Substitutions in an antibody Fv against a Bacillaceae Nudix hydrolase domain-containing protein

Target, a Nudix hydrolase domain-containing protein: MKEYVVGLIFDNNMEHVLMLKRAKEPYGDLYNGVGGKIEPTESPKEAMIRETEEEIGLTPEFFTKTNHLLSLTLPTSVQLEVFYSILNVDKETLIFEKETREGILEWLSIKEDNLLDASNSLIAGDGNIAYFTQFALNLENK

Starting Fv, heavy-chain and light-chain variable domains: VH: DVKLQESGGGLVQPGGSLKLSCAASGFTFSSYDMSWVRQTPEKRLEWVAYIKRDGSETYYPDTVKGRFTISRDNAKNTLYLQMNSLKEDTAMYYCAREYSGHLLQTAMNVWGAGTTVTVSS VL: DIQMTQSPSSLSASLGGKVTITCKASQDIKKLLAWYQHKPGKGPRLLIHYASLLPPGIPSRFSGSGSGRDYSFSISNLEPEDIATYYCLQFYSGNTFGGGTKLEIK

Modelled complex:
Amino acid sequence: MKEYVVGLIFDNNMEHVLMLKRAKEPYGDLYNGVGGKIEPTESPKEAMIRETEEEIGLTPEFFTKTNHLLSLTLPTSVQLEVFYSILNVDKETLIFEKETREGILEWLSIKEDNLLDASNSLIAGDGNIAYFTQFALNLENK
Amino acid sequence: DVKLQESGGGLVQPGGSLKLSCAASGFTFSSYDMSWVRQTPEKRLEWVAYIKRDGSETYYPDTVKGRFTISRDNAKNTLYLQMNSLKEDTAMYYCAREYSGHLLQTAMNVWGAGTTVTVSS
Amino acid sequence: DIQMTQSPSSLSASLGGKVTITCKASQDIKKLLAWYQHKPGKGPRLLIHYASLLPPGIPSRFSGSGSGRDYSFSISNLEPEDIATYYCLQFYSGNTFGGGTKLEIK
Repeated sequence: MKEYVVGLIFDNNMEHVLMLKRAKEPYGDLYNGVGGKIEPTESPKEAMIRETEEEIGLTPEFFTKTNHLLSLTLPTSVQLEVFYSILNVDKETLIFEKETREGILEWLSIKEDNLLDASNSLIAGDGNIAYFTQFALNLENK
Repeated sequence: DVKLQESGGGLVQPGGSLKLSCAASGFTFSSYDMSWVRQTPEKRLEWVAYIKRDGSETYYPDTVKGRFTISRDNAKNTLYLQMNSLKEDTAMYYCAREYSGHLLQTAMNVWGAGTTVTVSS
Repeated sequence: DIQMTQSPSSLSASLGGKVTITCKASQDIKKLLAWYQHKPGKGPRLLIHYASLLPPGIPSRFSGSGSGRDYSFSISNLEPEDIATYYCLQFYSGNTFGGGTKLEIK
């Protein structure tokens, strides 16, 4: 069983999600959350914190919270631990390197970019990101 | 845990050269931009060099541009500062980790204890 | 170049007290300001990031605030370990440190 984390990073009012548009297959030109493999000595939360720091440069103080959302076992015998984080600063204060070899880092509007539409063909995960986003919004009464 | 250790400081004559090293451990060195900062005898802190995590870009203030060269060896987890044409450069030199995966503007969040460079005739 | 004016250059305070240090930037730095503690023989320690954010492990008696050009840093419930020199850093454009504030406990 391979174990991974994925994180949804919301702006402080939970109107936007920070997404990575992957440059390479199998996820080419699709938006996904921040994440990666859980290392043998890490808890899932430790892995999420490490991947967030390494991939985008945000440490825990940038968030009011980082919560485990759910665990998902995929058909490929992959265990996925899903987290969400809420920014403790206005997203406009954060300037990211937009284009990287791994892809493009962008804020997507939950409403205007249709992140809650499970059929959204621009989003990775076959609709799962839409459900994760809606679940996080529900937990935060949004 | 996360650690930076500078070495290579010493006494050097004006016009001389010196190369500083900084050994990194406890984190994925190749994921972080790095800087050198010095503290002058007057206790002022001055940034003197910056390097991107892949080594593709370097930046210097005018006071050292053309004389100092920052470089890194990601396979050895080591940062370097080549200092040439030394003059009013006496200071404690610190190796510092920027916190800039894809975030372009960060402070330095991890520092070494420093190494002393003395330029005297 | 962005200039940082830090005040005061030194101050003396009592244990259990509160002190405030200020930095003024020559232009709007959009809260891209950090506060450091520096003790002899050690590297600087990041206390405050992005004007007001407390990195993991930093006690809540340290605080920062401000926007635009004007920034403040405070230490409440002063302890003997707080004897140090404190610096602000702007990282909006290049990197510029303030001149430092030497804190003594009387």

The site centres on target residues Glu53 to Phe62 and Thr93 to Leu105, where glutamates mix with hydrophobic side chains. Heavy-chain CDR-H3 hydrogen-bonds to the backbone of both stretches, while light-chain CDR-L2 lies against target Pro60, Glu61 and Phe62. Numbering is sequential along each chain and follows no antibody scheme. All structures and outcomes here are computed, and none is experimentally confirmed.

1. Consider heavy-chain H102L and L104I with light-chain Y50T. His102 hydrogen-bonds to the backbone of target Glu55, Leu104 lies along target Ile95 to Glu97, and Tyr50 touches target Phe62, Thr93 and Leu94. Relative to the starting design, predicted affinity is sharply lowered, so the start remains the running best. The mutant has no reliably modelled binding position, and the loss cannot be assigned to one substitution.

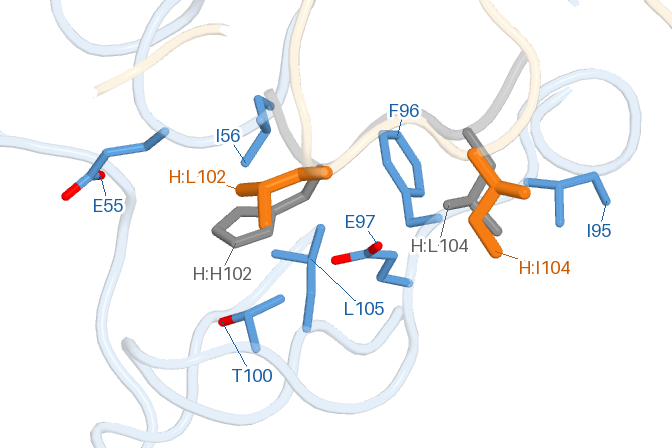
Heavy-chain H102L and L104I near target Glu55, Ile56 and Ile95 to Glu97, with old side chains gray, new ones orange and target residues blue. These views use one predicted model apiece and draw its polar contacts as dashes; the discussion ignores those that don't recur across predictions.

2. Heavy-chain L104P replaces a leucine whose backbone hydrogen-bonds to target Ile95, and light-chain P56Y replaces a proline resting on target Pro60. The complex is predicted to be far looser than with the running best. No dependable structure emerges, but proline lacks an amide hydrogen and may disrupt the backbone pairing.

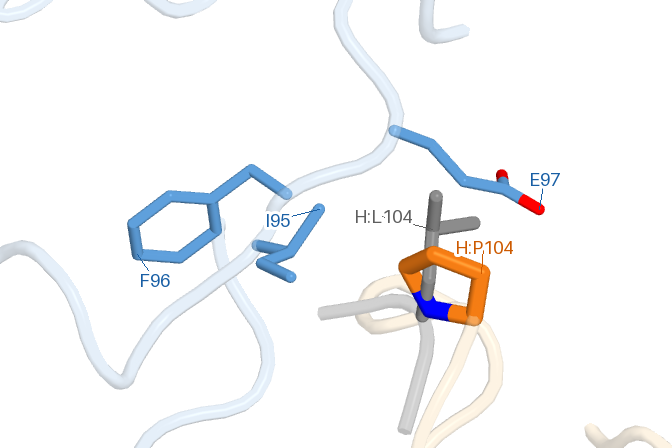
Heavy-chain L104P beside target Ile95, Phe96 and Glu97.

3. Heavy-chain R53N and H102R alter an arginine salt-bridged to target Glu97 and a histidine against target Glu55, Ile56 and Thr100. Swapping them in is predicted to leave an about equally good binder, and the running best stands. Asn53 makes no stable contact. Arg102 loses the hydrogen bond to target Glu55 but keeps the other contacts and reaches target Leu105, so gains and losses may cancel.

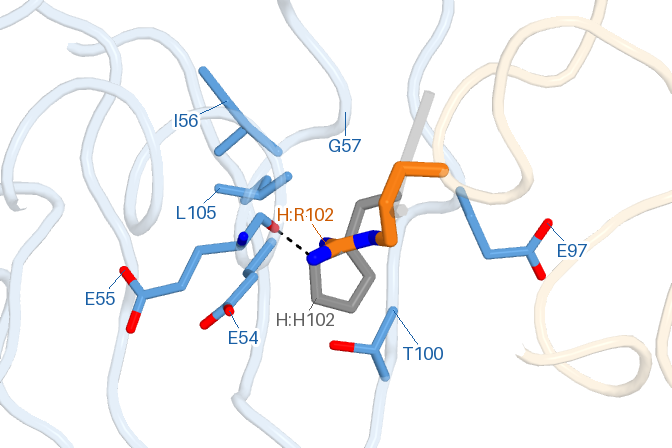
Heavy-chain H102R among target Glu55, Ile56, Glu97, Thr100 and Leu105.

4. This mutant pairs heavy-chain L103P with light-chain L32Y. Leu103 shares a backbone hydrogen bond with target Ile56 and contacts target Gly57, Leu94 and Phe96, whereas Leu32 only grazes target Thr93. Introducing the pair greatly decreases predicted affinity. The Fv cannot be placed with confidence, plausibly because proline disturbs both the backbone bond and the hydrophobic fit.

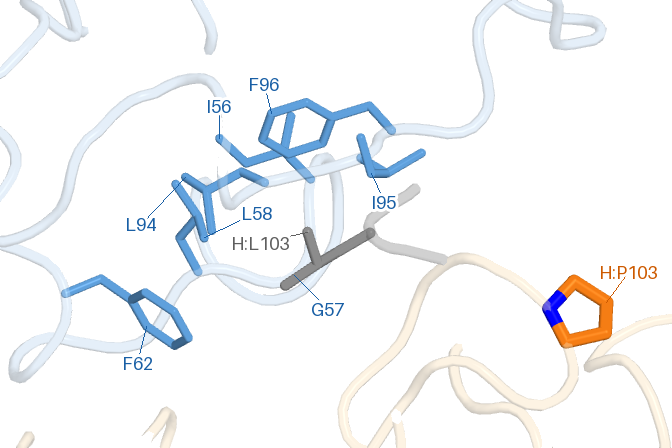
Heavy-chain L103P, overlaid on the earlier design's pose, near target Ile56, Gly57, Leu94 and Phe96.

5. Heavy-chain H102F changes the histidine bonded to target Glu55, and light-chain L54R changes a leucine at the edge of target Glu61. Together they are expected to raise affinity, and this mutant becomes the running best. Phe102 gives up that hydrogen bond but adds target Gly57 to its contacts. Arg54 stays peripheral, while light-chain His49 gains a hydrogen bond to target Glu61. Better ring packing or positive charge near the glutamate could each contribute.

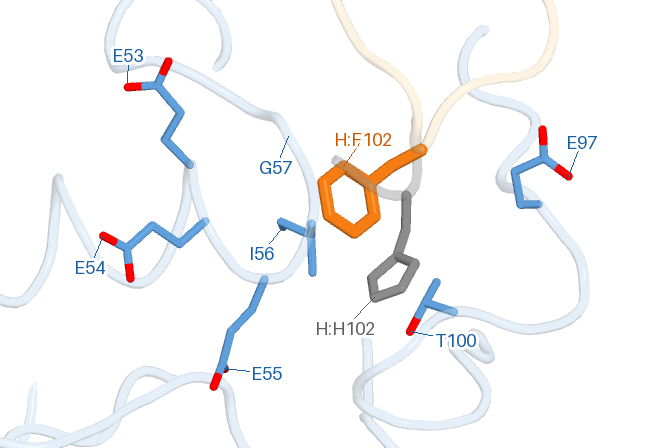
Heavy-chain H102F among target Glu55, Ile56, Gly57, Glu97 and Thr100.

6. Light-chain L32E and H49V replace a leucine that brushes target Thr93 and the histidine engaging target Glu61 and Phe62. Introducing them lowers predicted affinity severely, and the binding position becomes uncertain. Valine cannot supply the histidine's hydrogen bond, and a new glutamate may be repelled by this acidic site.

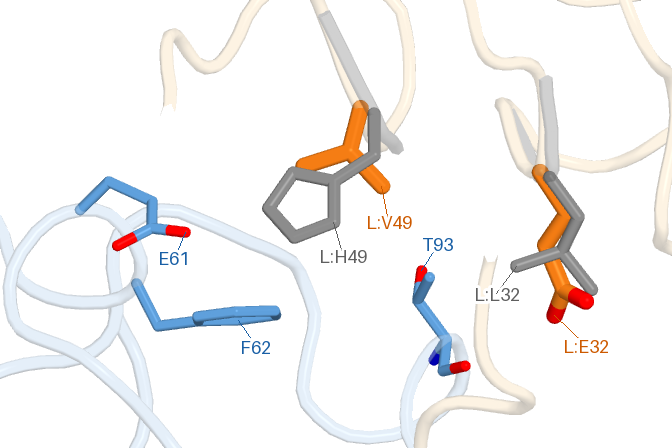
Light-chain H49V and L32E, overlaid on the earlier design's pose, near target Glu61, Phe62 and Thr93.

7. Consider heavy-chain Y99E with the light-chain reversion R54L. Tyr99 hydrogen-bonds to target Thr59 and leans on target Phe62, while Arg54 scarcely meets target Glu61. Relative to the running best, predicted affinity is greatly lowered, with no trustworthy complex to inspect. The starting design accommodates light-chain Leu54, so the likelier cause is a carboxylate placed near target Glu61.

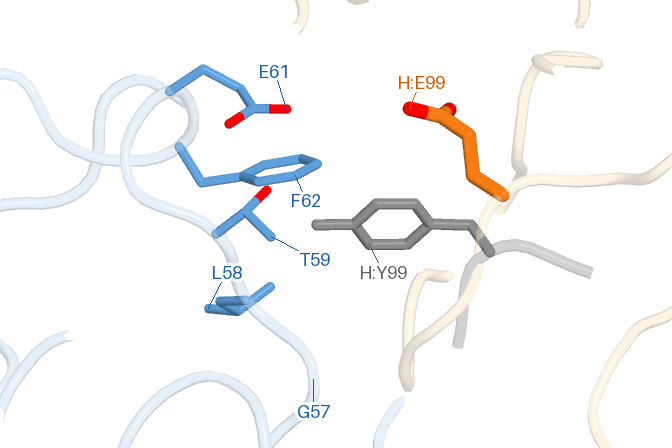
Heavy-chain Y99E near target Thr59, Glu61 and Phe62.

8. Heavy-chain Y99D replaces the same tyrosine, and light-chain P56L replaces a proline now in marginal contact with target Thr59 and Glu61. The complex is predicted to be much looser than with the running best, and its geometry is unresolved. Charge repulsion is again plausible, although the proline's loss may also matter.

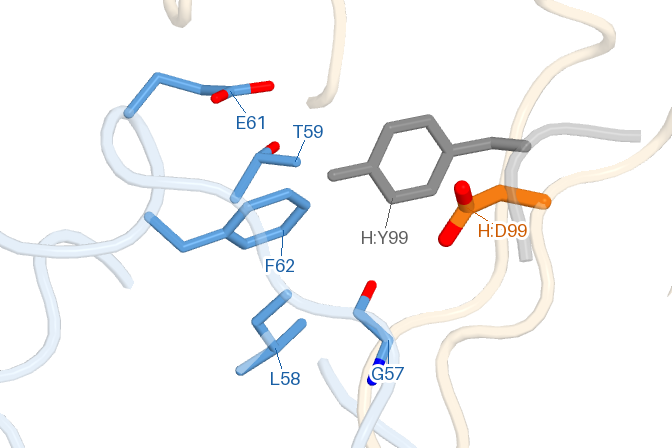
Heavy-chain Y99D, overlaid on the earlier design's pose, near target Thr59, Glu61 and Phe62.

9. Heavy-chain Y99A removes the ring against target Thr59 and Phe62, and heavy-chain Q105K replaces a glutamine that just reaches target Ile95. Swapping them in is predicted to give a stronger binder, the new running best. Ala99 has no stable contact, but Lys105 settles against target Ile95. Heavy-chain Ser100 and Gly101 gain hydrogen bonds to the backbone of target Glu53 and Glu54, while heavy-chain Leu103 loses touch with target Leu94. A small, neutral residue at position 99 may let the loop reseat, though the lysine could share the credit.

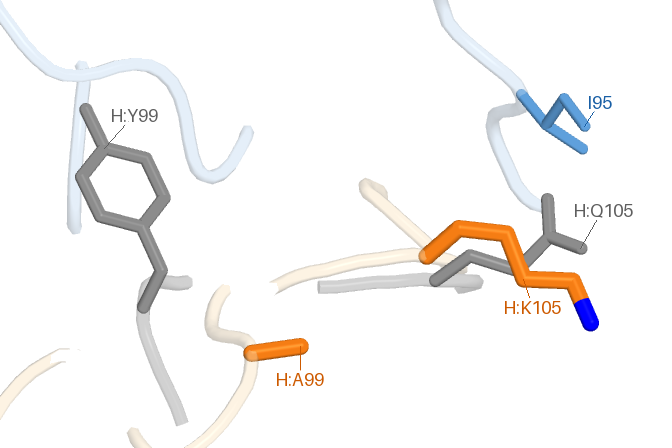
Heavy-chain Y99A and Q105K with target Ile95, the old binder overlaid on the new pose.

10. Light-chain H49N, Y50H and L53S change residues clustered on target Phe62, which between them also touch target Glu61, Val89, Thr93 and Leu94. Introducing them decreases predicted affinity by a wide margin. Asn49 makes no lasting contact, His50 meets target Val89 and Thr93, and Ser53 hydrogen-bonds to target Asn88. The new polar bonds apparently cannot make up for the lost hold on target Glu61 and Phe62.

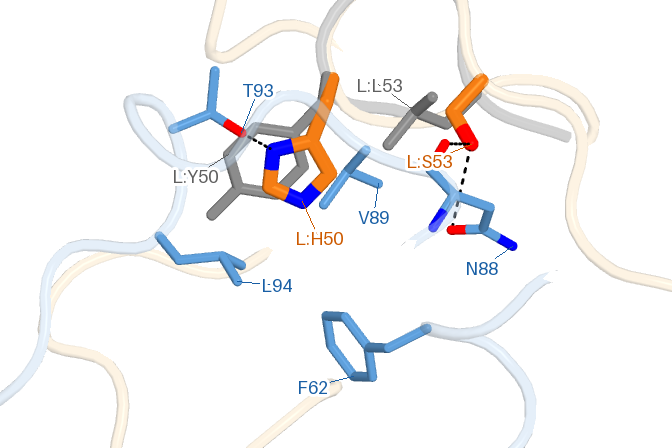
Light-chain Y50H and L53S near target Phe62, Asn88, Val89 and Thr93, the old binder overlaid on the new pose.

11. This mutant combines heavy-chain R53N and S100F. Arg53 now forms a salt bridge with target Glu102, and Ser100 hydrogen-bonds to the backbone of target Glu53. The pair is expected to lower affinity steeply and yields no reliable complex. R53N is tolerated in mutant 3, which points toward the phenylalanine, as it lacks the hydroxyl and may crowd the target backbone.

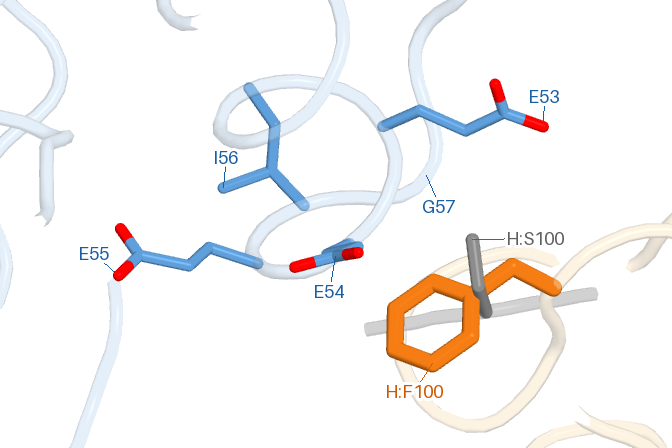
Heavy-chain S100F beside target Glu53 to Gly57.

12. Heavy-chain F102H and L104K replace a phenylalanine now nestled among target Leu20, Phe96, Thr100 and Gly103 to Leu105, and the leucine along target Ile95 to Glu97. Introducing them lowers predicted affinity. His102 leaves those neighbours and hydrogen-bonds to the backbone of target Glu54 and Glu55. Lys104 keeps its backbone bond but loses target Phe96, and heavy-chain Thr28 and Tyr32 lose their bonds to target Glu54 and Glu53. Reduced hydrophobic burial is a likely explanation.

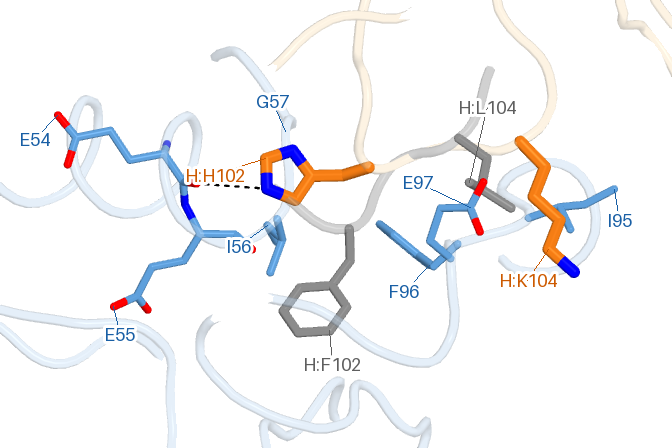
Heavy-chain F102H and L104K near target Glu54 to Gly57 and Ile95 to Glu97.

13. Consider heavy-chain L104R and K105R with light-chain H49Y. Leu104 and Lys105 both contact target Ile95, and His49 engages target Glu61 and Phe62. Relative to the running best, predicted affinity is drastically lowered. The larger side chains may not fit, but without a credible structure the cause stays open.

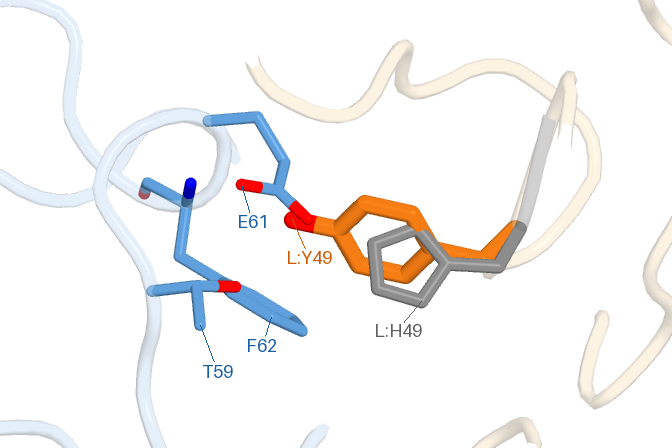
Light-chain H49Y, overlaid on the earlier design's pose, near target Thr59, Glu61 and Phe62.

14. This mutant carries heavy-chain K52N, L103K and L104H. Lys52 forms a salt bridge with target Glu97, Leu103 touches target Gly57, Leu58 and Phe96, and Leu104 follows target Ile95 to Glu97. The complex is predicted to be far looser than with the running best and has no well-defined arrangement. Charged or polar groups probably suit the surface around target Phe96 poorly.

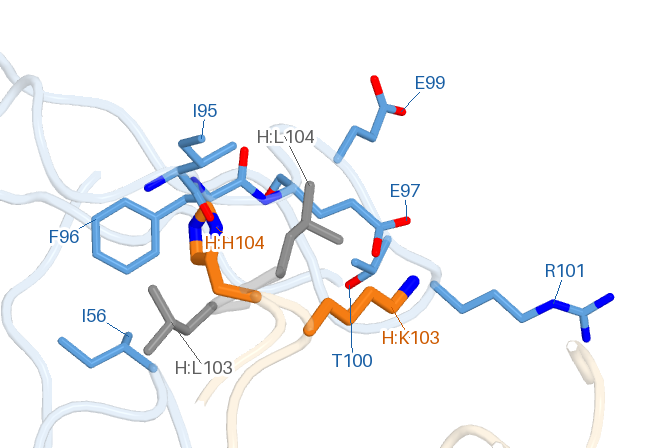
Heavy-chain L103K and L104H, overlaid on the earlier design's pose, near target Ile56 and Ile95 to Glu97.

15. Heavy-chain L104F and light-chain L53F enlarge two leucines, the first against target Ile95 to Glu97 and the second against target Glu61, Phe62 and Val89. Swapping them in is predicted to leave a much weaker binder whose contacts cannot be assigned. Both positions stay hydrophobic, which suggests that size or shape matters at one or both.

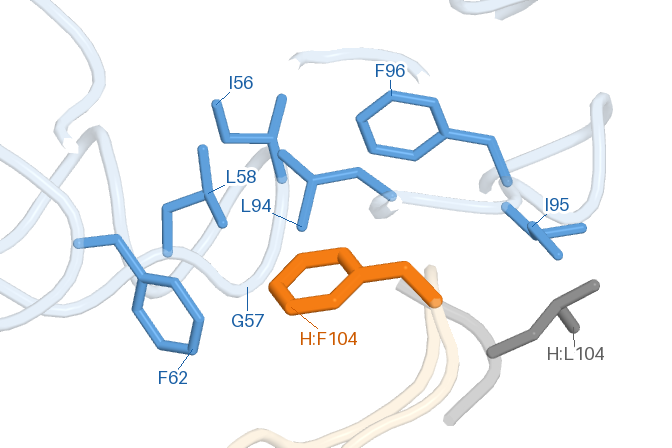
Heavy-chain L104F near target Ile56, Leu94, Ile95 and Phe96.

16. Heavy-chain T58K and E98D and light-chain K31D change residues with no stable target contact. Together they are expected to raise affinity, and the mutant becomes the running best. The new residues make no stable contact either, and heavy-chain Lys52 loses its salt bridge to target Glu97. The contacts do not explain the gain.

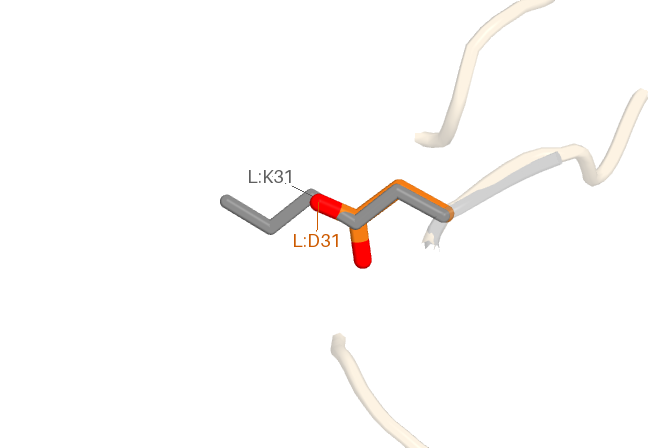
Light-chain K31D, with no target residue close enough to be drawn.

The overall best design is mutant 16: VH: DVKLQESGGGLVQPGGSLKLSCAASGFTFSSYDMSWVRQTPEKRLEWVAYIKRDGSEKYYPDTVKGRFTISRDNAKNTLYLQMNSLKEDTAMYYCARDASGFLLKTAMNVWGAGTTVTVSS VL: DIQMTQSPSSLSASLGGKVTITCKASQDIKDLLAWYQHKPGKGPRLLIHYASLRPPGIPSRFSGSGSGRDYSFSISNLEPEDIATYYCLQFYSGNTFGGGTKLEIK

It carries heavy-chain T58K, E98D, Y99A, H102F and Q105K with light-chain K31D and L54R, and is predicted to bind far more strongly than the start.

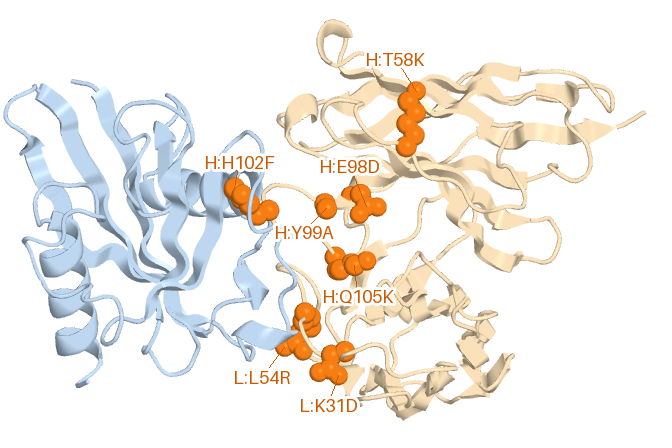
The final complex, with the target pale blue, the binder pale orange and side chains that differ from the start as orange spheres.

The predictions favor a CDR-H3 whose backbone, from heavy-chain Gly101 to Leu104, pairs with target Glu54 to Ile56, Ile95 and Glu97. Its preferred side chains are phenylalanine at 102, reaching target Leu20, Phe96 and Leu105, and leucines at 103 and 104 around target Phe96. Small residues at heavy-chain 99 and 100 and lysine at 105 accompany this fit, while heavy-chain Tyr32 and Arg97 hold target Glu53. Light-chain His49, Tyr50 and Leu53 provide aromatic and aliphatic cover for target Phe62, with the histidine also bonding to target Glu61. Salt bridges from CDR-H2 appear dispensable.

The predictions disfavor proline or polar replacements for the CDR-H3 leucines, acids at heavy-chain 99, bulk at heavy-chain 100 or 104, and reshaping the light-chain cluster on target Phe62. Every mutant combines substitutions, so each single-position preference remains an inference.